Side-chain replacements in a minibinder against a Pseudomonas RNase A-like domain-containing protein

The target was an RNase A-like domain-containing protein from Pseudomonas, possibly a single domain of it.

Target sequence: MATEFAVPLSTASLYSAFRVSSVRAGRISIITSEKPLQASKKLGGGHTIFKHVGKDISYLTARFASKKVHVSSTFYDLEMAEWAVSQALQRNKLKVLMYSKARFVLRYEQYSFDTQLEKAIGWGVTRQDQSKIITMSKLTVTIKYAEYNRMPYYIVTAFPAL

Starting minibinder: NQLEEFVQRIDLIIKYLEYLKKKAKKSPKEKIYKEFQFDYANYLLSRVSDGLEYAKEELSKTKSKKEKKFYKEKIKELKILSEELKKFKKELQ

Modelled complex:
Amino acid sequence: MATEFAVPLSTASLYSAFRVSSVRAGRISIITSEKPLQASKKLGGGHTIFKHVGKDISYLTARFASKKVHVSSTFYDLEMAEWAVSQALQRNKLKVLMYSKARFVLRYEQYSFDTQLEKAIGWGVTRQDQSKIITMSKLTVTIKYAEYNRMPYYIVTAFPAL
Amino acid sequence: NQLEEFVQRIDLIIKYLEYLKKKAKKSPKEKIYKEFQFDYANYLLSRVSDGLEYAKEELSKTKSKKEKKFYKEKIKELKILSEELKKFKKELQ
Repeated sequence: MATEFAVPLSTASLYSAFRVSSVRAGRISIITSEKPLQASKKLGGGHTIFKHVGKDISYLTARFASKKVHVSSTFYDLEMAEWAVSQALQRNKLKVLMYSKARFVLRYEQYSFDTQLEKAIGWGVTRQDQSKIITMSKLTVTIKYAEYNRMPYYIVTAFPAL
Repeated sequence: NQLEEFVQRIDLIIKYLEYLKKKAKKSPKEKIYKEFQFDYANYLLSRVSDGLEYAKEELSKTKSKKEKKFYKEKIKELKILSEELKKFKKELQ
């Protein structure tokens, strides 16, 4: 429940114009990429690397002052983040393909899914108890269809989750 | 209005999910179709809940009688969509 309400509603028509133009350069399928975050970033994709990779406690707790989120988390480093997101995309490949094939209906909506992995991939803290470090092995990946450039989606964000 | 467009879009997506459900019954991939439909219905329920909270907050802030009527109507529509999504999920099980 970290998504701000106003973004999904206030940006419905803006997503159709703004996101399409910002990813026009992309031509890479990230479903099977070994480095999906870097591939998505080259296509103008989200902010995962900037916001959720290799961050320290100071950064994570500072997000509570500027954002309305209840959990602030980070992947340990870029290598782990790329592996975890690649695993999430591949384990959910059919669902991701179903989302992308339904572009006629779903192109203005994001798709978020969780994936539980077998080892720790990052850590975080909650707003309620910022002194308690929580090791995480689950991640949330959010993708959005990118009709322009013939790619099926880009990664809007990804983060370790509870 | 962005809230009206949102409501219309969610309604269209629900109709598409119902169509996909019928298609999945005849497919050897029925299980994965159901899993996607269940996941996406849950995502949409979260989005509808966000829309309800937004609409309720705007209703409490607005002074316009016309805008109050608009937000009350959208709240009713969003509640209907929420119930449709819950029913859809139940039917997948």

All structures and binding effects below are model predictions, and experiments might show something different.

The first candidate, Y16D, was predicted to weaken binding relative to the starting design. In the binder's first helix, Tyr16 had rested against Ala102 and Val105 on a target helix, whereas the aspartate variant could not be placed reliably. A short, charged side chain was probably a poor cover for this nonpolar patch.

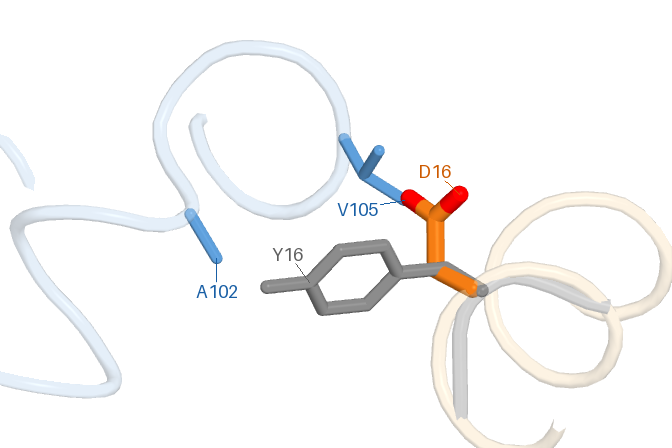
Y16D near target Ala102 and Val105, with the old side chain in gray, the new one in orange and target residues in blue. The close-ups each come from a single predicted structure, whose polar contacts are dashed; the text counts only contacts that most of the models share.

Y16W/S82N outperformed the starting design in silico. Trp16 kept the contacts with target Ala102 and Val105 and also reached Leu106, while a shift in pose brought binder Tyr43 closer against target Glu109. Position 82, in the third helix, had no consistent target contact as serine or asparagine. The broader aromatic ring was the likelier source of the gain, although neither replacement was tested alone. Both were carried forward in the running best.

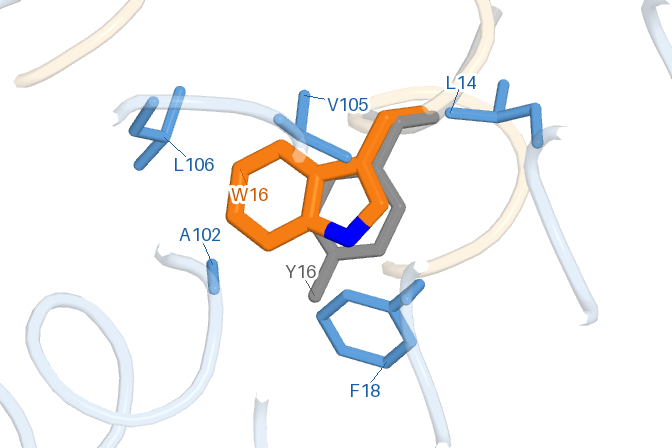
Y16W with target Ala102, Val105 and Leu106 among the surrounding residues.

L12Y left predicted binding about the same. Leu12, in the first helix, had made no lasting contact with the target. The tyrosine reached target Val105, and in the adjusted pose binder Asp39 lay against target Tyr111. These additions brought no clear advantage, and the running best was retained.

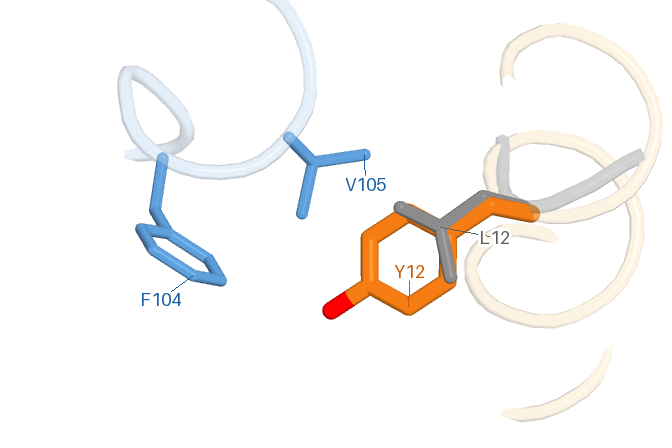
L12Y beside target Phe104 and Val105.

F36N/Y43F was predicted to impair binding severely. Both positions lay in the second helix. Phe36 had nestled among target Lys95, Met98, Tyr99 and Tyr111, while Tyr43 had lain against target Glu109 and Gln110, hydrogen bonding to the former and to the backbone of the latter. No dependable binding arrangement emerged for the candidate. Asparagine removed a large hydrophobic surface and phenylalanine removed a hydroxyl group, so either or both could have caused the loss.

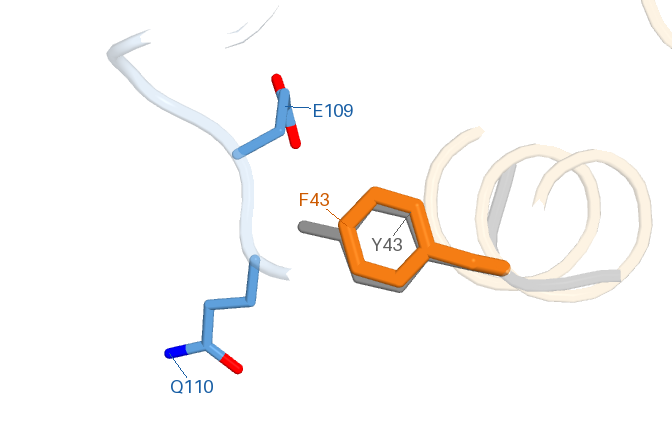
Y43F next to target Glu109 and Gln110, overlaid on the earlier pose.

A large predicted loss also followed I13L. From the first helix, Ile13 had contacted target Val105, Leu106 and Glu109, but with leucine the binder's placement became uncertain. The two side chains have the same size and similar hydrophobicity, which suggested that the site depended on isoleucine's branching close to the backbone.

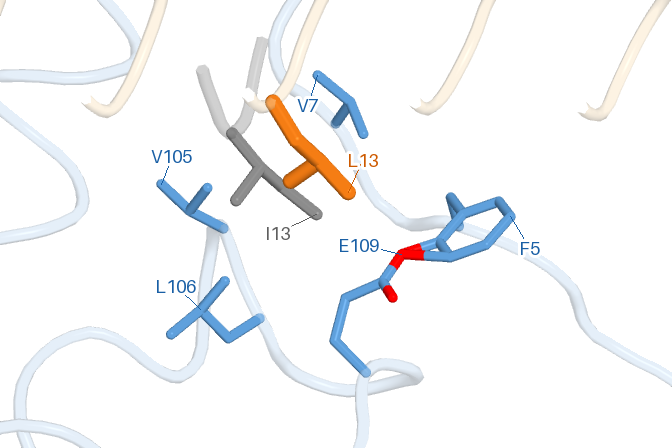
I13L near target Val105, Leu106 and Glu109.

E35D underperformed the running best in silico. Glu35, in the second helix, had formed a salt bridge with target Lys95, which Asp35 only grazed. The pose moved and binder Asp39 gained contact with target Tyr111, but this did not compensate. Aspartate kept the charge but, being one methylene shorter, apparently lacked the reach.

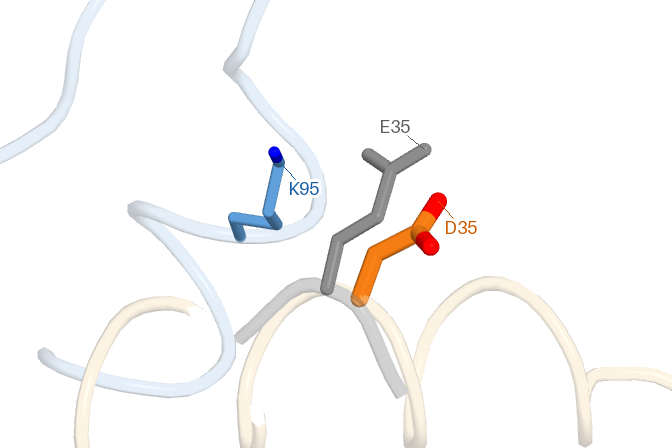
E35D and target Lys95.

K29I was predicted to strengthen binding. In the loop between the first two helices, Lys29 had only brushed target Leu94, and Ile29 lightly touched both Leu94 and Met98 in a shifted pose. A nonpolar side chain plausibly suited these neighbors better than a charged one, although such faint contacts offered only a partial explanation. The candidate became the running best.

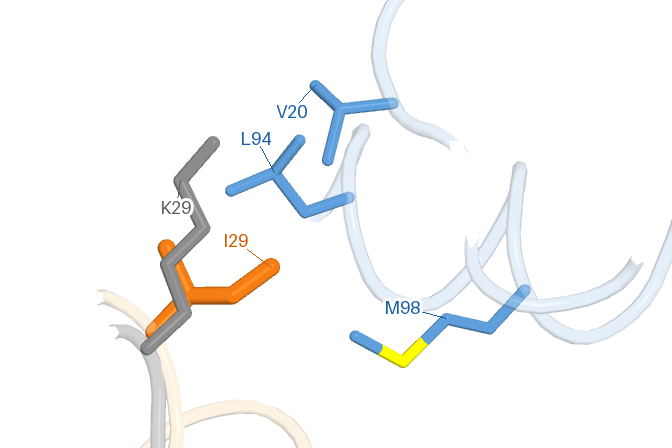
K29I with target Val20, Leu94 and Met98.

On this new background, L12Y was predicted to be very harmful. Binder Leu12 now rested on target Phe5, and the tyrosine variant yielded no trustworthy model of the complex. Since the same replacement had been neutral when Leu12 was free, the larger ring may have disturbed a contact particular to this pose.

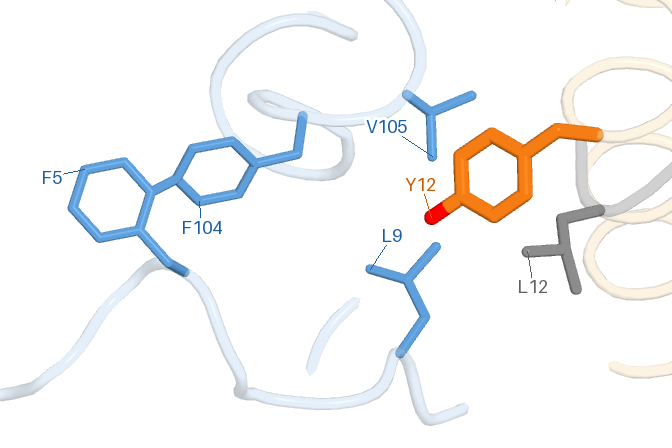
L12Y with target Phe5, Leu9, Phe104 and Val105.

L12Y/S60K likewise underperformed by a wide margin in silico. It again replaced the leucine that lay against target Phe5, and its position on the target was unresolved. Ser60, in the second helix, had been outside the stable interface. L12Y alone had already produced a large predicted loss, so the lysine evidently offered no rescue, and its own effect remained unknown.

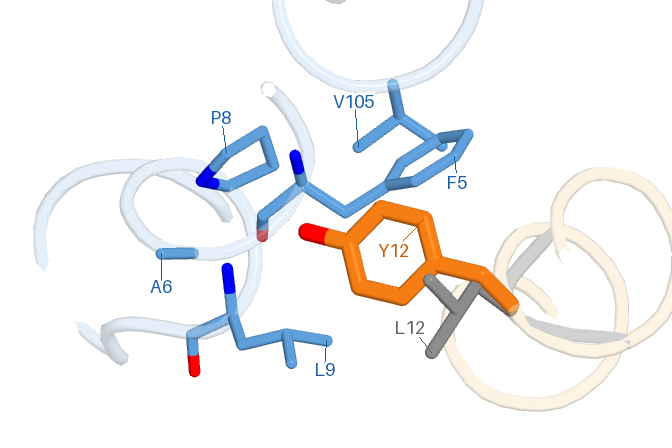
L12Y near target Phe5 and Val105, overlaid on the earlier pose.

Y33P was predicted to weaken binding sharply. Tyr33 had leaned on target Met98 from the early part of the second helix, and the proline variant had no well-defined pose. Proline removed the aromatic surface and, lacking a backbone amide hydrogen, may also have distorted a helix that carried much of the interface.

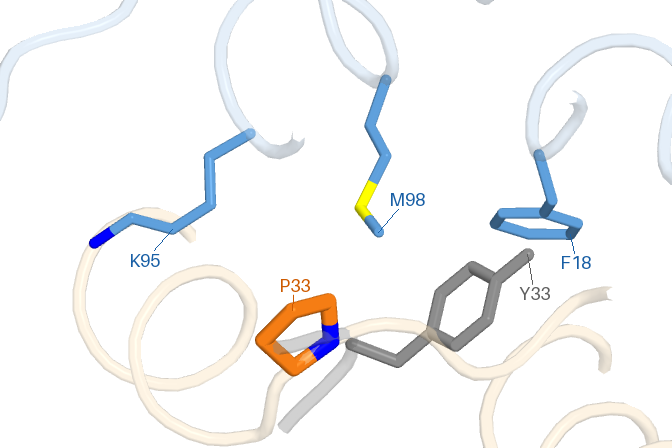
Y33P with target Phe18, Lys95 and Met98, overlaid on the earlier pose.

For L52I, the result was a large predicted loss. Leu52, farther along the second helix, had no regular contact with the target, yet the variant could not be positioned with confidence. Interface contacts did not explain this. Isoleucine may have fitted the helix or the binder's internal packing less well.

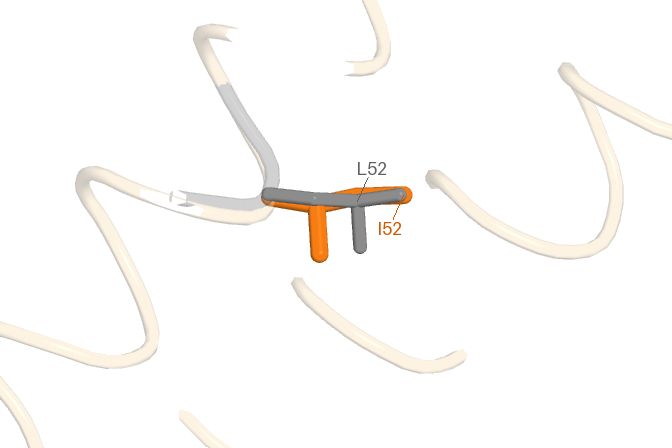
L52I, with no target residue close enough to be drawn.

I32V was predicted to impair binding greatly. Ile32, near the start of the second helix, had spanned target Leu94, Lys95 and Met98, whereas valine reached only Leu94. As the pose shifted, binder Arg9, Ile13 and Phe36 lost their packing against target Tyr108, Leu106 and Tyr99, respectively. Binder Arg9 gained hydrogen bonds to the target backbone at Val105 and Arg107, and binder Tyr33 met target Lys101, but these did not offset the losses. Shortening the side chain by one carbon appeared to unseat the wider hydrophobic interface.

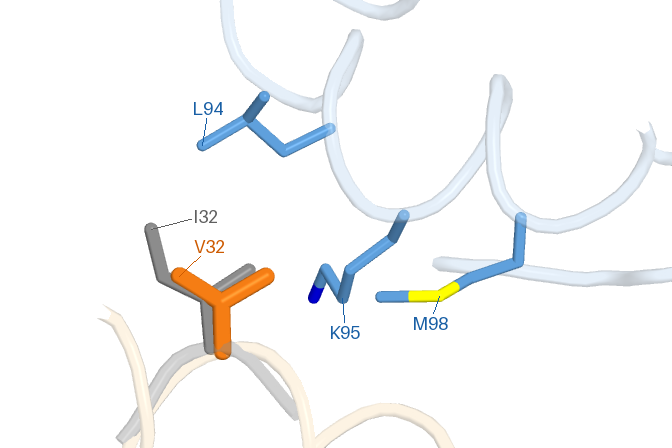
I32V facing target Leu94, Lys95 and Met98.

R47I fell far short of the running best in silico. Arg47, in the second helix, had formed a salt bridge with Glu109 in a target loop, and no reliable pose was found after the replacement. Isoleucine offered neither the charge nor the length to pair with that carboxylate, which probably accounted for the loss.

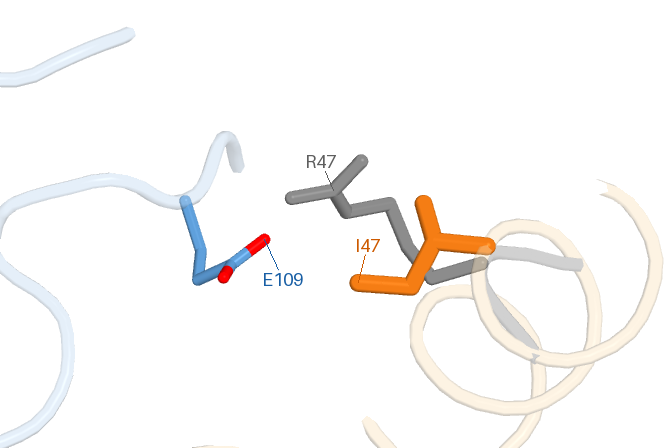
R47I and target Glu109, overlaid on the earlier pose.

L20R was predicted to be harmful. Neither leucine nor arginine at this first-helix position held a persistent contact with the target, so the contacts left the result unexplained. One possibility was that the charge disturbed nonpolar packing within the binder.

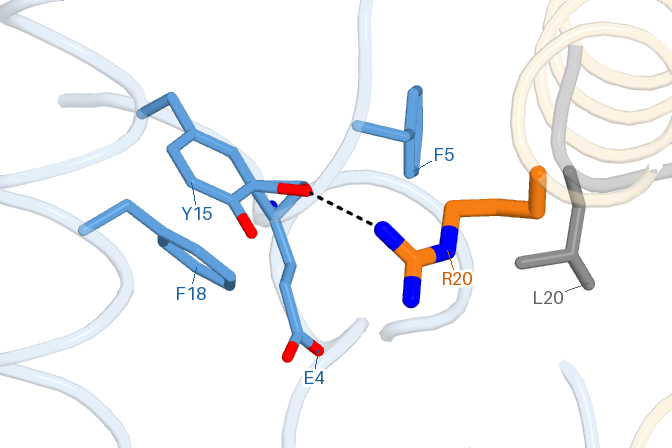
L20R with target Glu4, Phe5, Tyr15 and Phe18.

Y40I was predicted to improve binding substantially. In the second helix, Tyr40 had contacted target Leu106, Gln110 and Tyr111 and hydrogen bonded to the Gln110 backbone. Ile40 gave up the Gln110 interactions but stayed against Leu106 and Tyr111. The pose shifted so that binder Lys23 met target Leu9, binder Ser27 hydrogen bonded to the Leu9 backbone, and binder Ile29 settled against target Thr11. The more compact side chain may have allowed a seating that engaged the target's N-terminal segment, outweighing the lost hydrogen bond. This candidate became the running best.

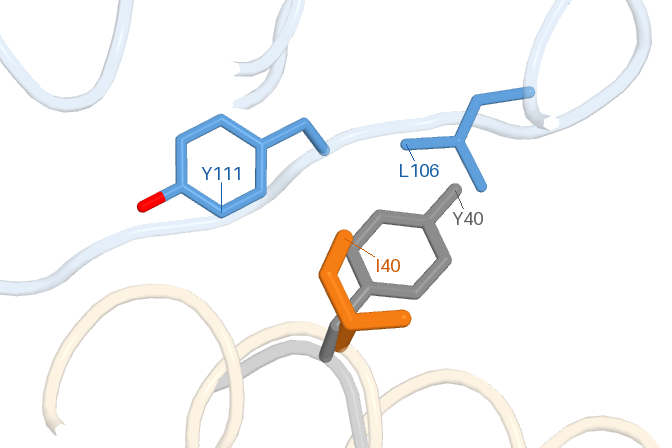
Y40I against target Leu106 and Tyr111.

K23Q was predicted to be harmless, though no more helpful than the lysine it replaced. Late in the first helix, Lys23 had lain against target Leu9, while glutamine just skimmed target Pro8. The pose moved, separating binder Trp16 from target Phe5, Ser27 from the target's Leu9 backbone and Ile29 from target Thr11. These peripheral contacts therefore seemed dispensable, and they were unlikely to be the whole explanation for the Y40I gain. Lys23 was retained.

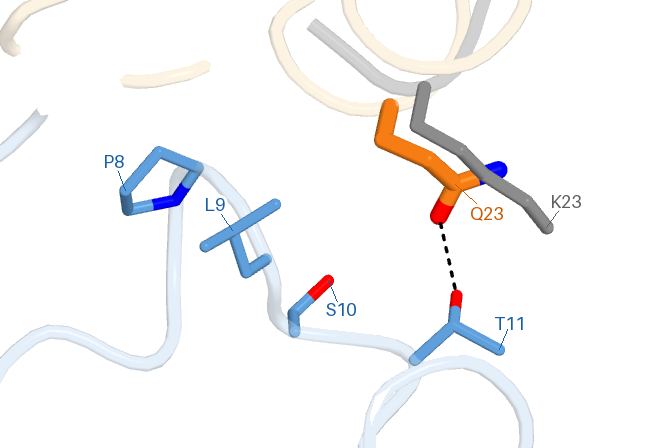
K23Q alongside target Pro8, Leu9, Ser10 and Thr11.

L12Y, applied to the design carrying Ile40, produced no clear predicted gain or loss. Binder Leu12 was again free of consistent target contact, and the tyrosine again reached target Val105. This fitted the inference that tyrosine was tolerated except where the leucine had rested on target Phe5. The running best was unchanged.

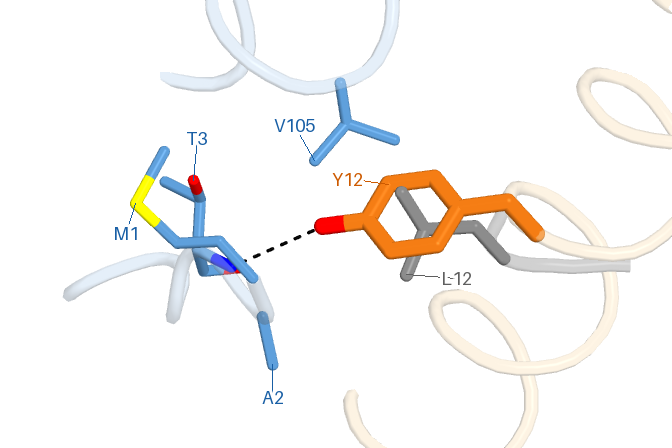
L12Y with target Met1, Ala2, Thr3 and Val105.

The best design overall carried Y16W/K29I/Y40I/S82N. It far outperformed the starting design in silico, and its interface was predicted with confidence.

Final minibinder: NQLEEFVQRIDLIIKWLEYLKKKAKKSPIEKIYKEFQFDIANYLLSRVSDGLEYAKEELSKTKSKKEKKFYKEKIKELKILNEELKKFKKELQ

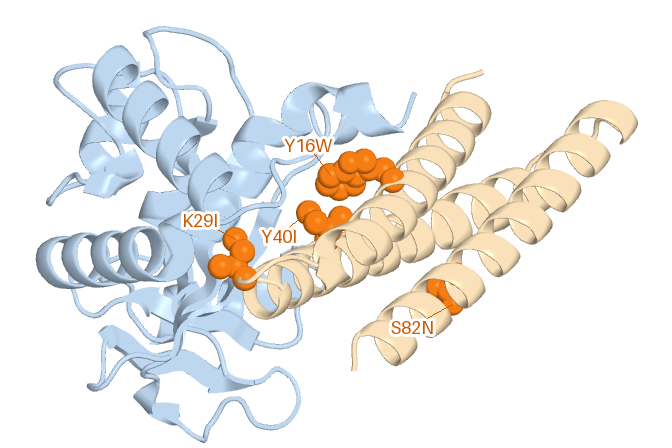
The whole final complex, with the target in pale blue, the binder in pale orange and side chains that differ from the start as orange spheres.

Overall, the predictions favored closely fitted nonpolar side chains along the target surface from Leu94 to Leu106 and at Tyr111. On the binder, these were isoleucine at 13 and 32, a large aromatic at 16, the native aromatics at 33 and 36, and a compact isoleucine at 40. Isoleucine was also preferred to lysine at loop position 29. In the final model, binder Trp16, Leu20, Ile29 and Tyr33 extended this packing onto the target's N-terminal segment.

Around that core, the favored designs kept long, complementary charges: binder Glu35, supported by Asp39, for target Lys95, and binder Arg47, together with Arg9, for target Glu109. They also kept binder Tyr43 for hydrogen bonding to target Glu109 and Gln110, although its role, like that of Phe36, was not isolated. The predictions argued against charge at binder positions 16 and 20, shorter side chains at 32 and 35, loss of the charge at 47, proline at 33, and exchanging leucine and isoleucine at 13 or 52. Tyrosine at 12 was neutral at best.